Designing a minibinder against cytochrome b5

The target is cytochrome b5 from Candidatus Schekmanbacteria, possibly one domain of a longer protein.

Target sequence: MNEKVFDEAELKKFDGKEGRKAYVAVNGKVYDITESDLWQDGEHGGIHVAGQDLTDEIDNGPHGEDIMENWPVVGTFKS

The starting binder is a helical protein of 94 residues: GEPRLSERERRRIVAQYRRFIATGKAARYERALRRLARRTRSPRMRAIFRAGLEFLRAAREGRLAELLRTPRGARYYKEALQDPSLFAQVMAAR

The two are predicted to dock like this:
Amino acid sequence: MNEKVFDEAELKKFDGKEGRKAYVAVNGKVYDITESDLWQDGEHGGIHVAGQDLTDEIDNGPHGEDIMENWPVVGTFKS
Amino acid sequence: GEPRLSERERRRIVAQYRRFIATGKAARYERALRRLARRTRSPRMRAIFRAGLEFLRAAREGRLAELLRTPRGARYYKEALQDPSLFAQVMAAR
Repeated sequence: MNEKVFDEAELKKFDGKEGRKAYVAVNGKVYDITESDLWQDGEHGGIHVAGQDLTDEIDNGPHGEDIMENWPVVGTFKS
Repeated sequence: GEPRLSERERRRIVAQYRRFIATGKAARYERALRRLARRTRSPRMRAIFRAGLEFLRAAREGRLAELLRTPRGARYYKEALQDPSLFAQVMAAR
């Protein structure tokens, strides 16, 4: 069985709103971060990060891709 | 038990922060954390953003390994500061 392949439009569907799963892409892999409770759906001025490719954000922060090992891989990402 | 970080994990994290601090990116990351801490309406998120600032300060002062040995430091790292949703929020606010 092949892993699911996400394009940008498909990834954006998993934005963590209204009970939806929250997925992010990092370095071509899609991770399920639904169990993260650090965002606030609907908060004014908040930034919704689910449904996005976060590769550059990881590269521009203090951590490596290793932090993604805490989350299940659910597929691959092709932009 | 209380959240813990192994010596190997603590060394890896310290090395990651040292590398990060040596770049111009750390100052921008710090400013974003300060902005988010001022703007958030969530006391929990404010505490998390302030912990991120504490980690950067500890790293600059050579105290991050010591902070990571404490239960509080280990908990903030494991439960919040390494979480990609927080991380992306900070980067987007730069």

The site consists of short helices and loops. It offers nonpolar side chains such as Leu38, Trp39, Val49 and Ile67, a loop running from Asn60 to His63, and acidic residues such as Asp41, Glu57 and Asp66. Every structure and binding outcome here comes from computation, with nothing measured. Each candidate is compared with the reference, the best design up to that point.

1. Does R41F+D83G disrupt the binder's association with the target? Yes, predicted association is severely disrupted. In the reference, binder Asp83 hydrogen-bonds to the target's Ser36 and rests against its Leu38, while binder Arg41 only grazes its His44. The candidate cannot be placed reliably on the target. Glycine removes the bonding side chain and may loosen the loop, but either swap could be responsible. Both are dropped.

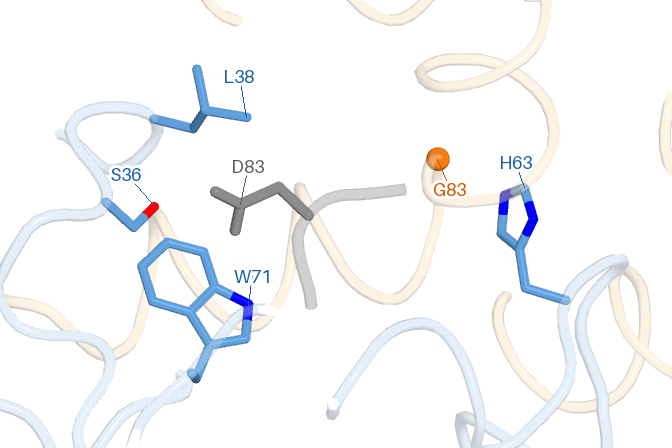
D83G near target Ser36, Leu38, His63 and Trp71, with the candidate laid onto the reference pose, the old side chain gray, the new orange and the target's residues blue. Here and below, any dashes link polar atoms that lie close in one sampled model; the text follows the consensus of the predictions, so the two can differ.

2. True or false: Q16M would cost the binder some of its binding. True, predicted binding falls. Gln16, in the binder's first helix, hydrogen-bonds to the target's Asp66. Methionine cannot donate that bond and lies against the target's His63 instead, while binder Arg12 also loses its salt bridge to Asp66. This acidic spot appears to prefer a polar partner, and Gln16 stays.

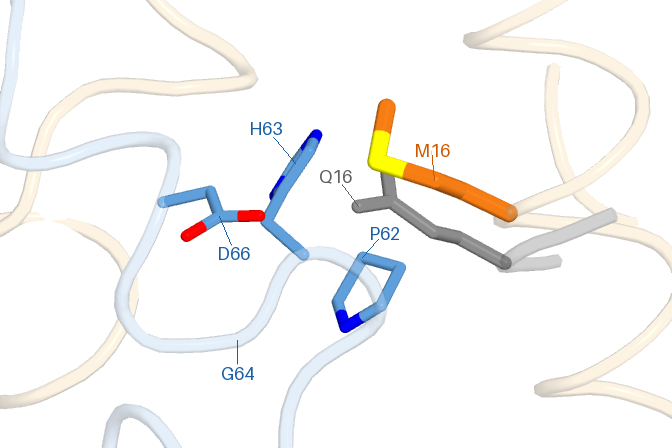
Q16M with target Pro62, His63, Gly64 and Asp66.

3. Would M91F strengthen how the binder grips the target? Yes, it strengthens the modelled grip. In the binder's last helix, Met91 lies against the target's Glu57 and Asn60. Phenylalanine keeps those partners and reaches the target's Gly61, which binder Tyr29 gives up. A flat, rigid ring plausibly covers the backbone exposed at a glycine better than a flexible chain does. This candidate becomes the reference.

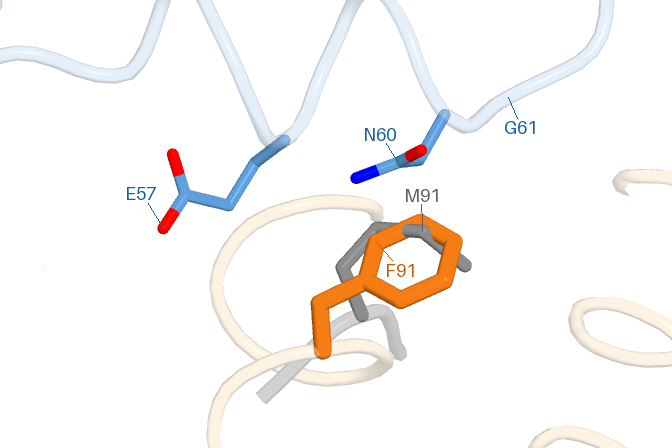
M91F with target Glu57, Asn60 and Gly61.

4. Does Q82R+S85V+F87I disrupt association? No, predicted association is greatly promoted. In the binder's last helix, Val85 trades serine's hydrogen bond to the target's Ser36 for packing on its Leu38, and keeps its Trp39. Ile87 gives up phenylalanine's contacts with target Gly61, Pro62 and Ile67, keeps Glu57 and His63, and reaches Ile58. In the preceding loop, Arg82 still lies on target Ile67 but loses glutamine's bond to Asn70. Branched nonpolar side chains may fit this greasy surface better, though no swap can be credited separately. All three carry forward.

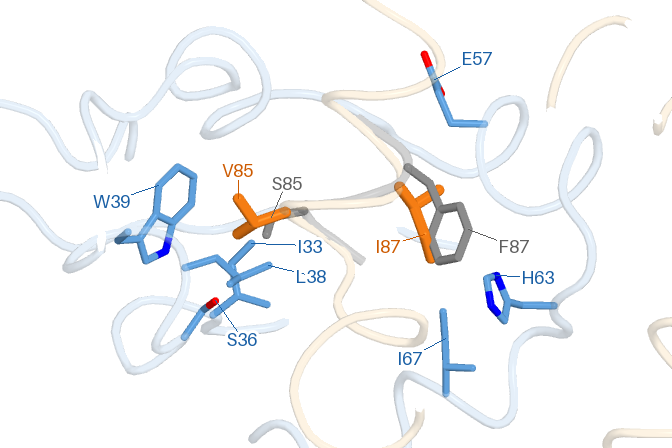
F87I and S85V with target Ile33, Ser36, Leu38, Trp39, Glu57, His63 and Ile67.

5. True or false: F20V+P84G would cost the binder some binding. True, much of the predicted binding is lost. Pro84, at the start of the binder's last helix, nestles against the target's Ile33, Met68 and Trp71, whereas glycine merely brushes its Leu38. In the first helix, Val20 keeps target Gly61 and Pro62 but misses Asn60, which phenylalanine reaches. The binder shifts position. Both swaps remove nonpolar bulk, a likely cause, and neither is kept.

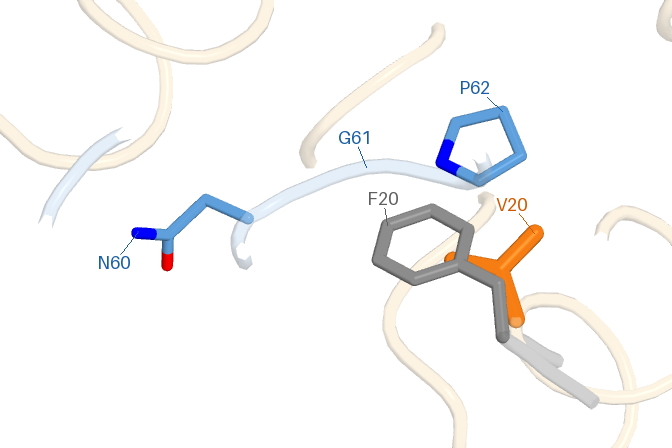
F20V with target Asn60, Gly61 and Pro62.

6. Would D83Q+A88T strengthen the grip? No, the computed grip is far weaker. The longer binder Gln83 bonds to the target's Asp37, leaving the Ser36 and Leu38 that aspartate engages. Binder Ala88 sits against target Val49 and Leu54, but threonine finds no lasting partner, and the binder moves. That nonpolar spot may be too tight for threonine, although the loop swap could equally explain the loss. The reference stands.

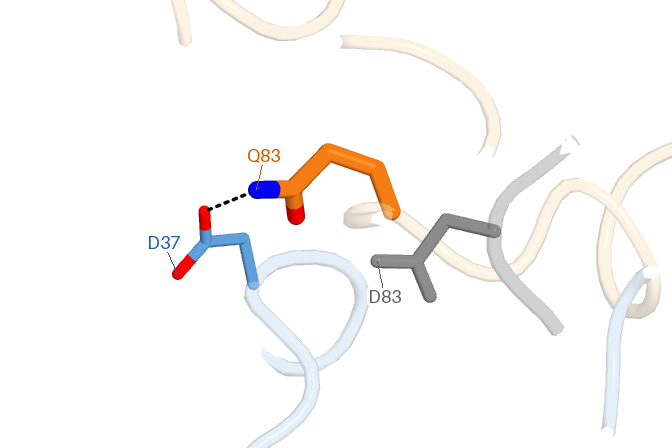
D83Q beside target Asp37, with the reference binder laid onto the candidate's pose.

7. Does Y17I+Q89F disrupt association? Yes, in the model it is badly disrupted. Tyr17, in the binder's first helix, lies on the target's Pro62, which isoleucine hardly reaches. In the last helix, Phe89 exchanges glutamine's contact with target Gly45 for His44 and Ile47. Aromatic rings stack well on proline, so losing the tyrosine is a plausible cause, but this pair alone cannot settle it. The candidate is set aside.

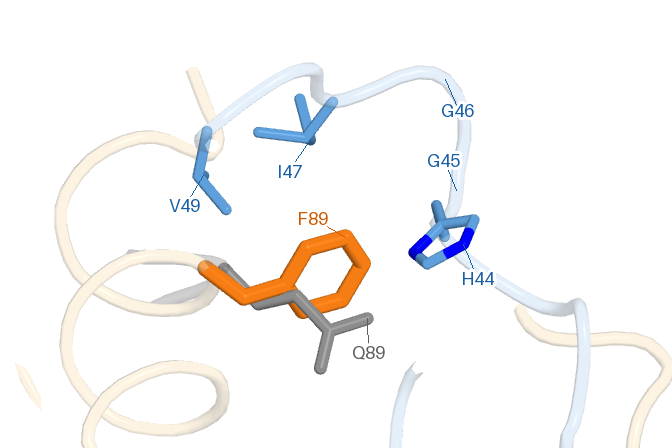
Q89F with target His44, Gly45, Gly46, Ile47 and Val49.

8. True or false: K25L+R44N would cost the binder some binding. False; predicted binding is about the same. In the binder's second helix, Leu25 still touches the target's Asn60 but loses lysine's hydrogen bond to the backbone of Asp59. In the third, Asn44 replaces arginine's salt bridge to target Asp41 with a hydrogen bond. These charges seem dispensable, though new contacts from binder Gln16 and Tyr17 to target His63 may compensate. The reference is unchanged.

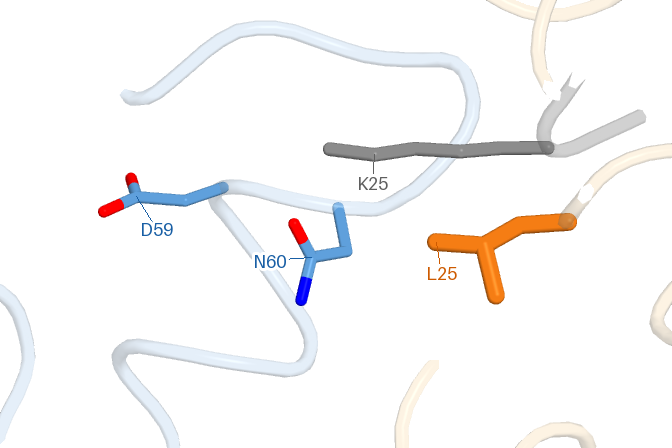
K25L with target Asp59 and Asn60.

9. Would Q89F alone strengthen the grip? No, predicted binding stays roughly where it was. Binder Gln89 rests on the target's Gly45, while phenylalanine only skims its Leu38 and Ile47, apparently burying too little surface to help. The swap is not adopted here. Its neutrality points to Y17I, alone or in combination, as the source of the loss in candidate 7.

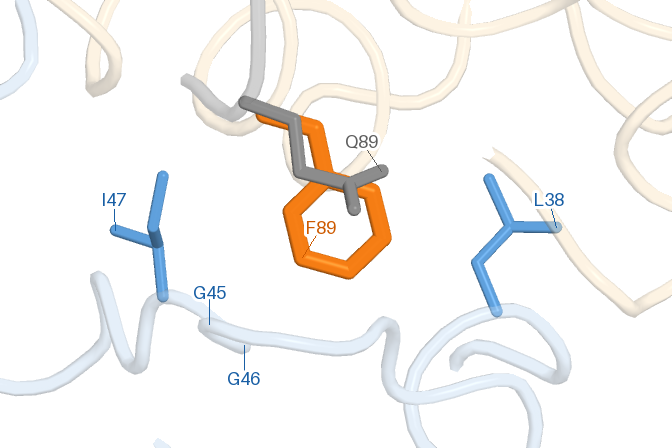
Q89F with target Leu38, Gly45, Gly46 and Ile47.

10. Does I48Y disrupt association? No, computed association is essentially unaffected. Ile48, in the binder's third helix, scarcely meets the target's Leu38, and the longer tyrosine packs against it. Elsewhere, binder Arg12 gains a salt bridge to target Glu69, while binder Leu81 loses its backbone hydrogen bond to target His63. Such gains and losses may cancel, and Ile48 remains.

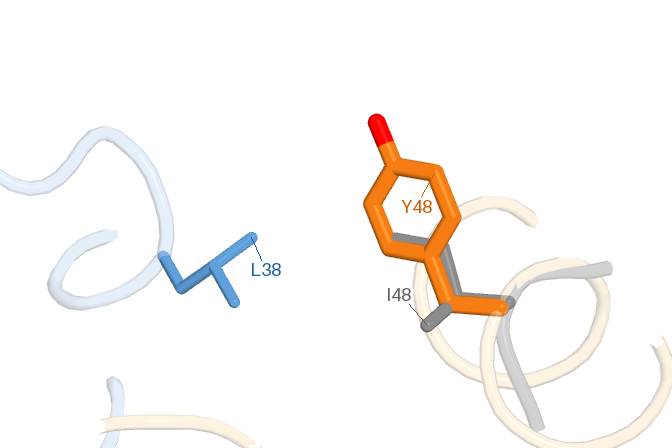
I48Y beside target Leu38.

11. True or false: F20D+L81Y would cost the binder some binding. True, and the predicted loss is large. Binder Phe20 covers the target's Asn60, Gly61 and Pro62, while aspartate keeps only Pro62 and brings negative charge toward an acidic surface. In the binder's loop, Tyr81 packs on target His63, but the backbone hydrogen bond is gone. As in candidate 5, the ring at position 20 appears to matter, though it is never changed alone. Neither swap survives.

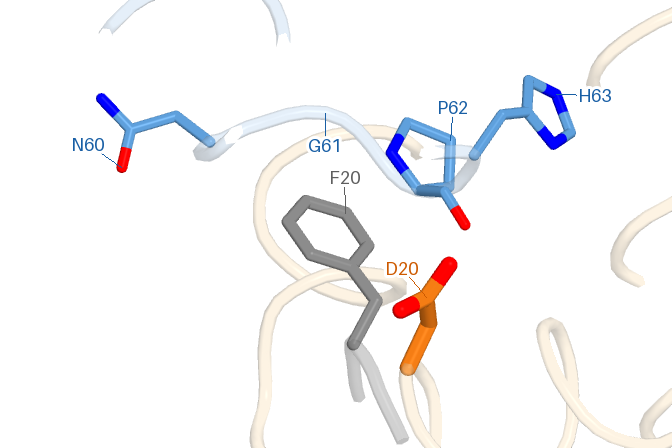
F20D with target Asn60, Gly61, Pro62 and His63.

12. Would L36A+Q89F strengthen the grip? Yes, predicted binding is stronger. Position 36, in the binder's second helix, has no persistent target contact as leucine or alanine. Yet binder Phe89 now leaves glutamine's partner, target Gly45, and settles among Leu38, Trp39, Gly42 and Val49, a good setting for a ring. Binder Arg12 also gains target Glu69, and binder Arg28 bonds to target Asn60. Since Q89F alone is neutral, Ala36 seems to help indirectly, perhaps by letting the helices repack, though the contacts do not show how. This is the new reference.

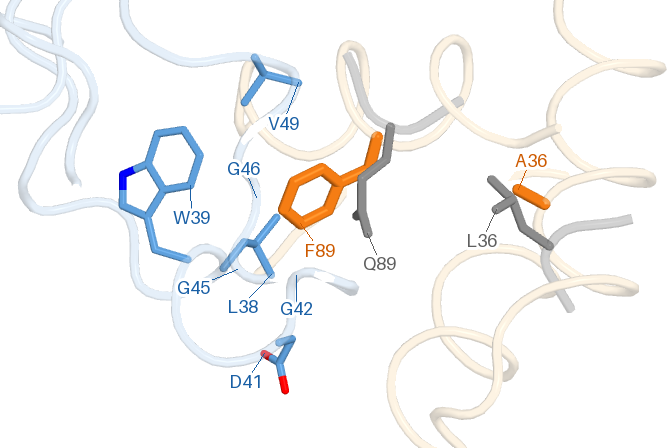
Q89F, made together with L36A, with target Leu38, Trp39, Asp41, Gly42, Gly45, Gly46 and Val49.

13. Does V85Y+I87V disrupt association? Yes, predicted association suffers heavily. Binder Tyr85 keeps the target's Leu38 and Trp39, leaves Ser36, reaches Val49, and hydrogen-bonds to His44 and the backbone of Ile47. However, binder Phe89 loses Leu38 and Val49, suggesting that the rings compete for space. The shorter binder Val87 retains target Ile58 but loses Glu57 and Ile67. Crowding, underfilling or both may outweigh the new bonds, and the reference holds.

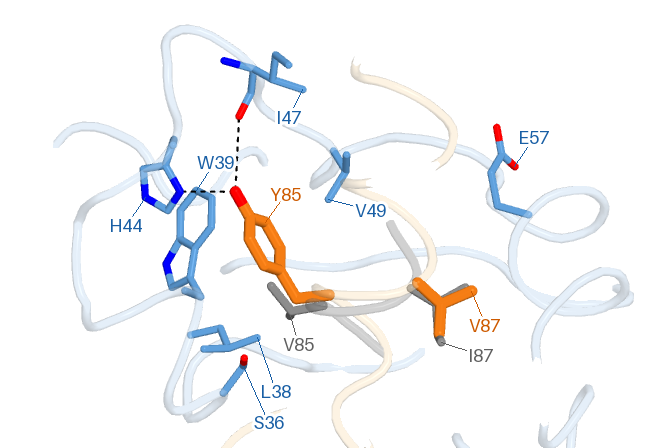
V85Y and I87V with target Ser36, Leu38, Trp39, His44, Ile47, Val49 and Glu57.

14. True or false: Q16N+R82T+F89Q would cost the binder some binding. True, modelled binding declines. Binder Asn16, shorter than glutamine, loses the bond to the target's Asp66 and its contact with His63. Binder Gln89 leaves the ring's place by target Leu38 and Trp39 and just grazes Gly45. Binder Thr82 sits closer to target His63 and Ile67 than arginine does, apparently without making up the difference. The swaps cannot be ranked individually, and none is retained.

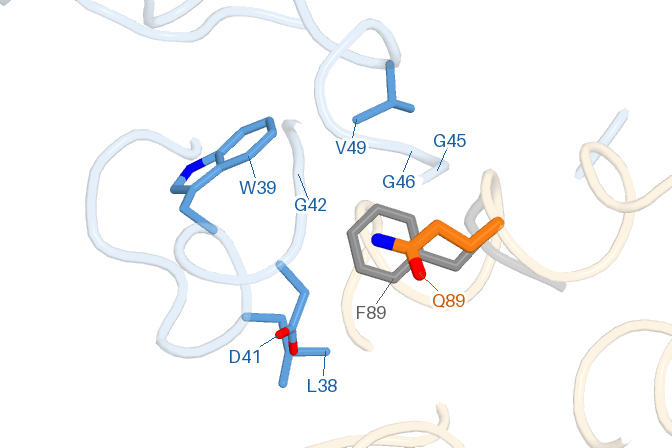
F89Q with target Leu38, Trp39, Asp41, Gly42, Gly45, Gly46 and Val49.

15. Would Y29T strengthen the grip? No, it sharply weakens the predicted grip. Tyr29, in the binder's second helix, lies against the target's Pro62, while threonine only brushes its Asn60. Binder Gln16 and Tyr77 also lose contacts with target His63, so the ring probably both covers the proline and steadies the surrounding interface. Tyr29 stays.

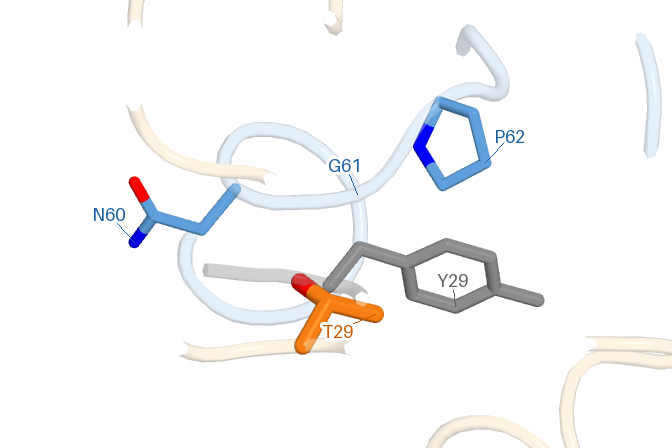
Y29T with target Asn60, Gly61 and Pro62.

16. Does R12E+P84T+F89Q disrupt association? Yes, the predicted disruption is large. Arg12, in the binder's first helix, forms salt bridges with the target's Asp66 and Glu69, whereas glutamate, which they should repel, loses contact. Binder Thr84 keeps target Met68 and reaches Ile58 but gives up Ile67 and Trp71. Binder Gln89 bonds to the backbone of target Leu38 and touches Ile47 and Val49, leaving Trp39 and Gly42. Any of these could contribute, and all are discarded.

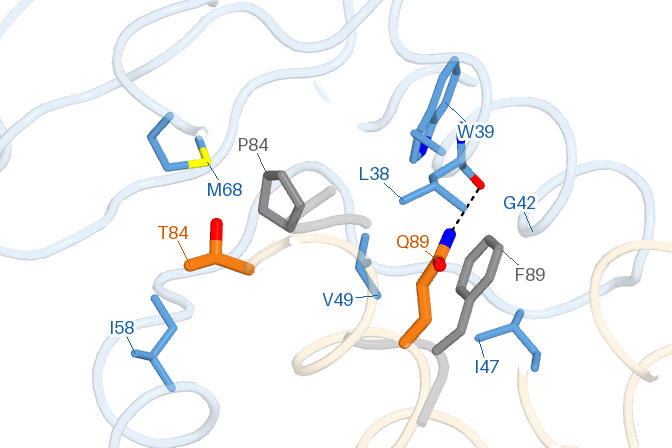
F89Q and P84T with target Leu38, Trp39, Gly42, Ile47, Val49, Ile58 and Met68.

The best design overall is candidate 12, which carries L36A+Q82R+S85V+F87I+Q89F+M91F. It is predicted to bind far better than the start, with a confidently modelled interface.

Final sequence: GEPRLSERERRRIVAQYRRFIATGKAARYERALRRAARRTRSPRMRAIFRAGLEFLRAAREGRLAELLRTPRGARYYKEALRDPVLIAFVFAAR

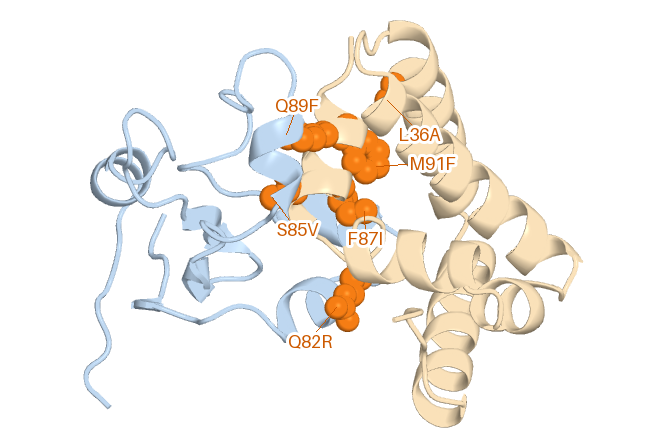
The final complex, with the target pale blue, the binder pale orange and side chains that differ from the start as orange spheres.

The predictions favor a last helix with closely fitted nonpolar side chains. Binder Pro84 meets the target's Met68 and Trp71, Val85 its Leu38 and Trp39, Ile87 its Ile58 and Ile67, and the small Ala88 its Val49 and Leu54. Phenylalanine suits binder position 91, beside target Glu57 and Asn60, and position 89 when paired with Ala36.

They also favor aromatic rings at binder positions 17, 20 and 29 around the target's Pro62, with the clearest evidence for Tyr29. Among polar contacts, they favor binder Gln16 bonding to target Asp66 and, less certainly, binder Arg12 facing the same acidic patch and binder Asp83 bonding to target Ser36. Binder positions 25, 44 and 48 look more tolerant. The changes to avoid, many seen only in combination, are shrinking the rings around the target's Pro62, facing its acidic residues with negative charge, replacing binder Asp83 or Pro84, and crowding binder positions 85 and 88.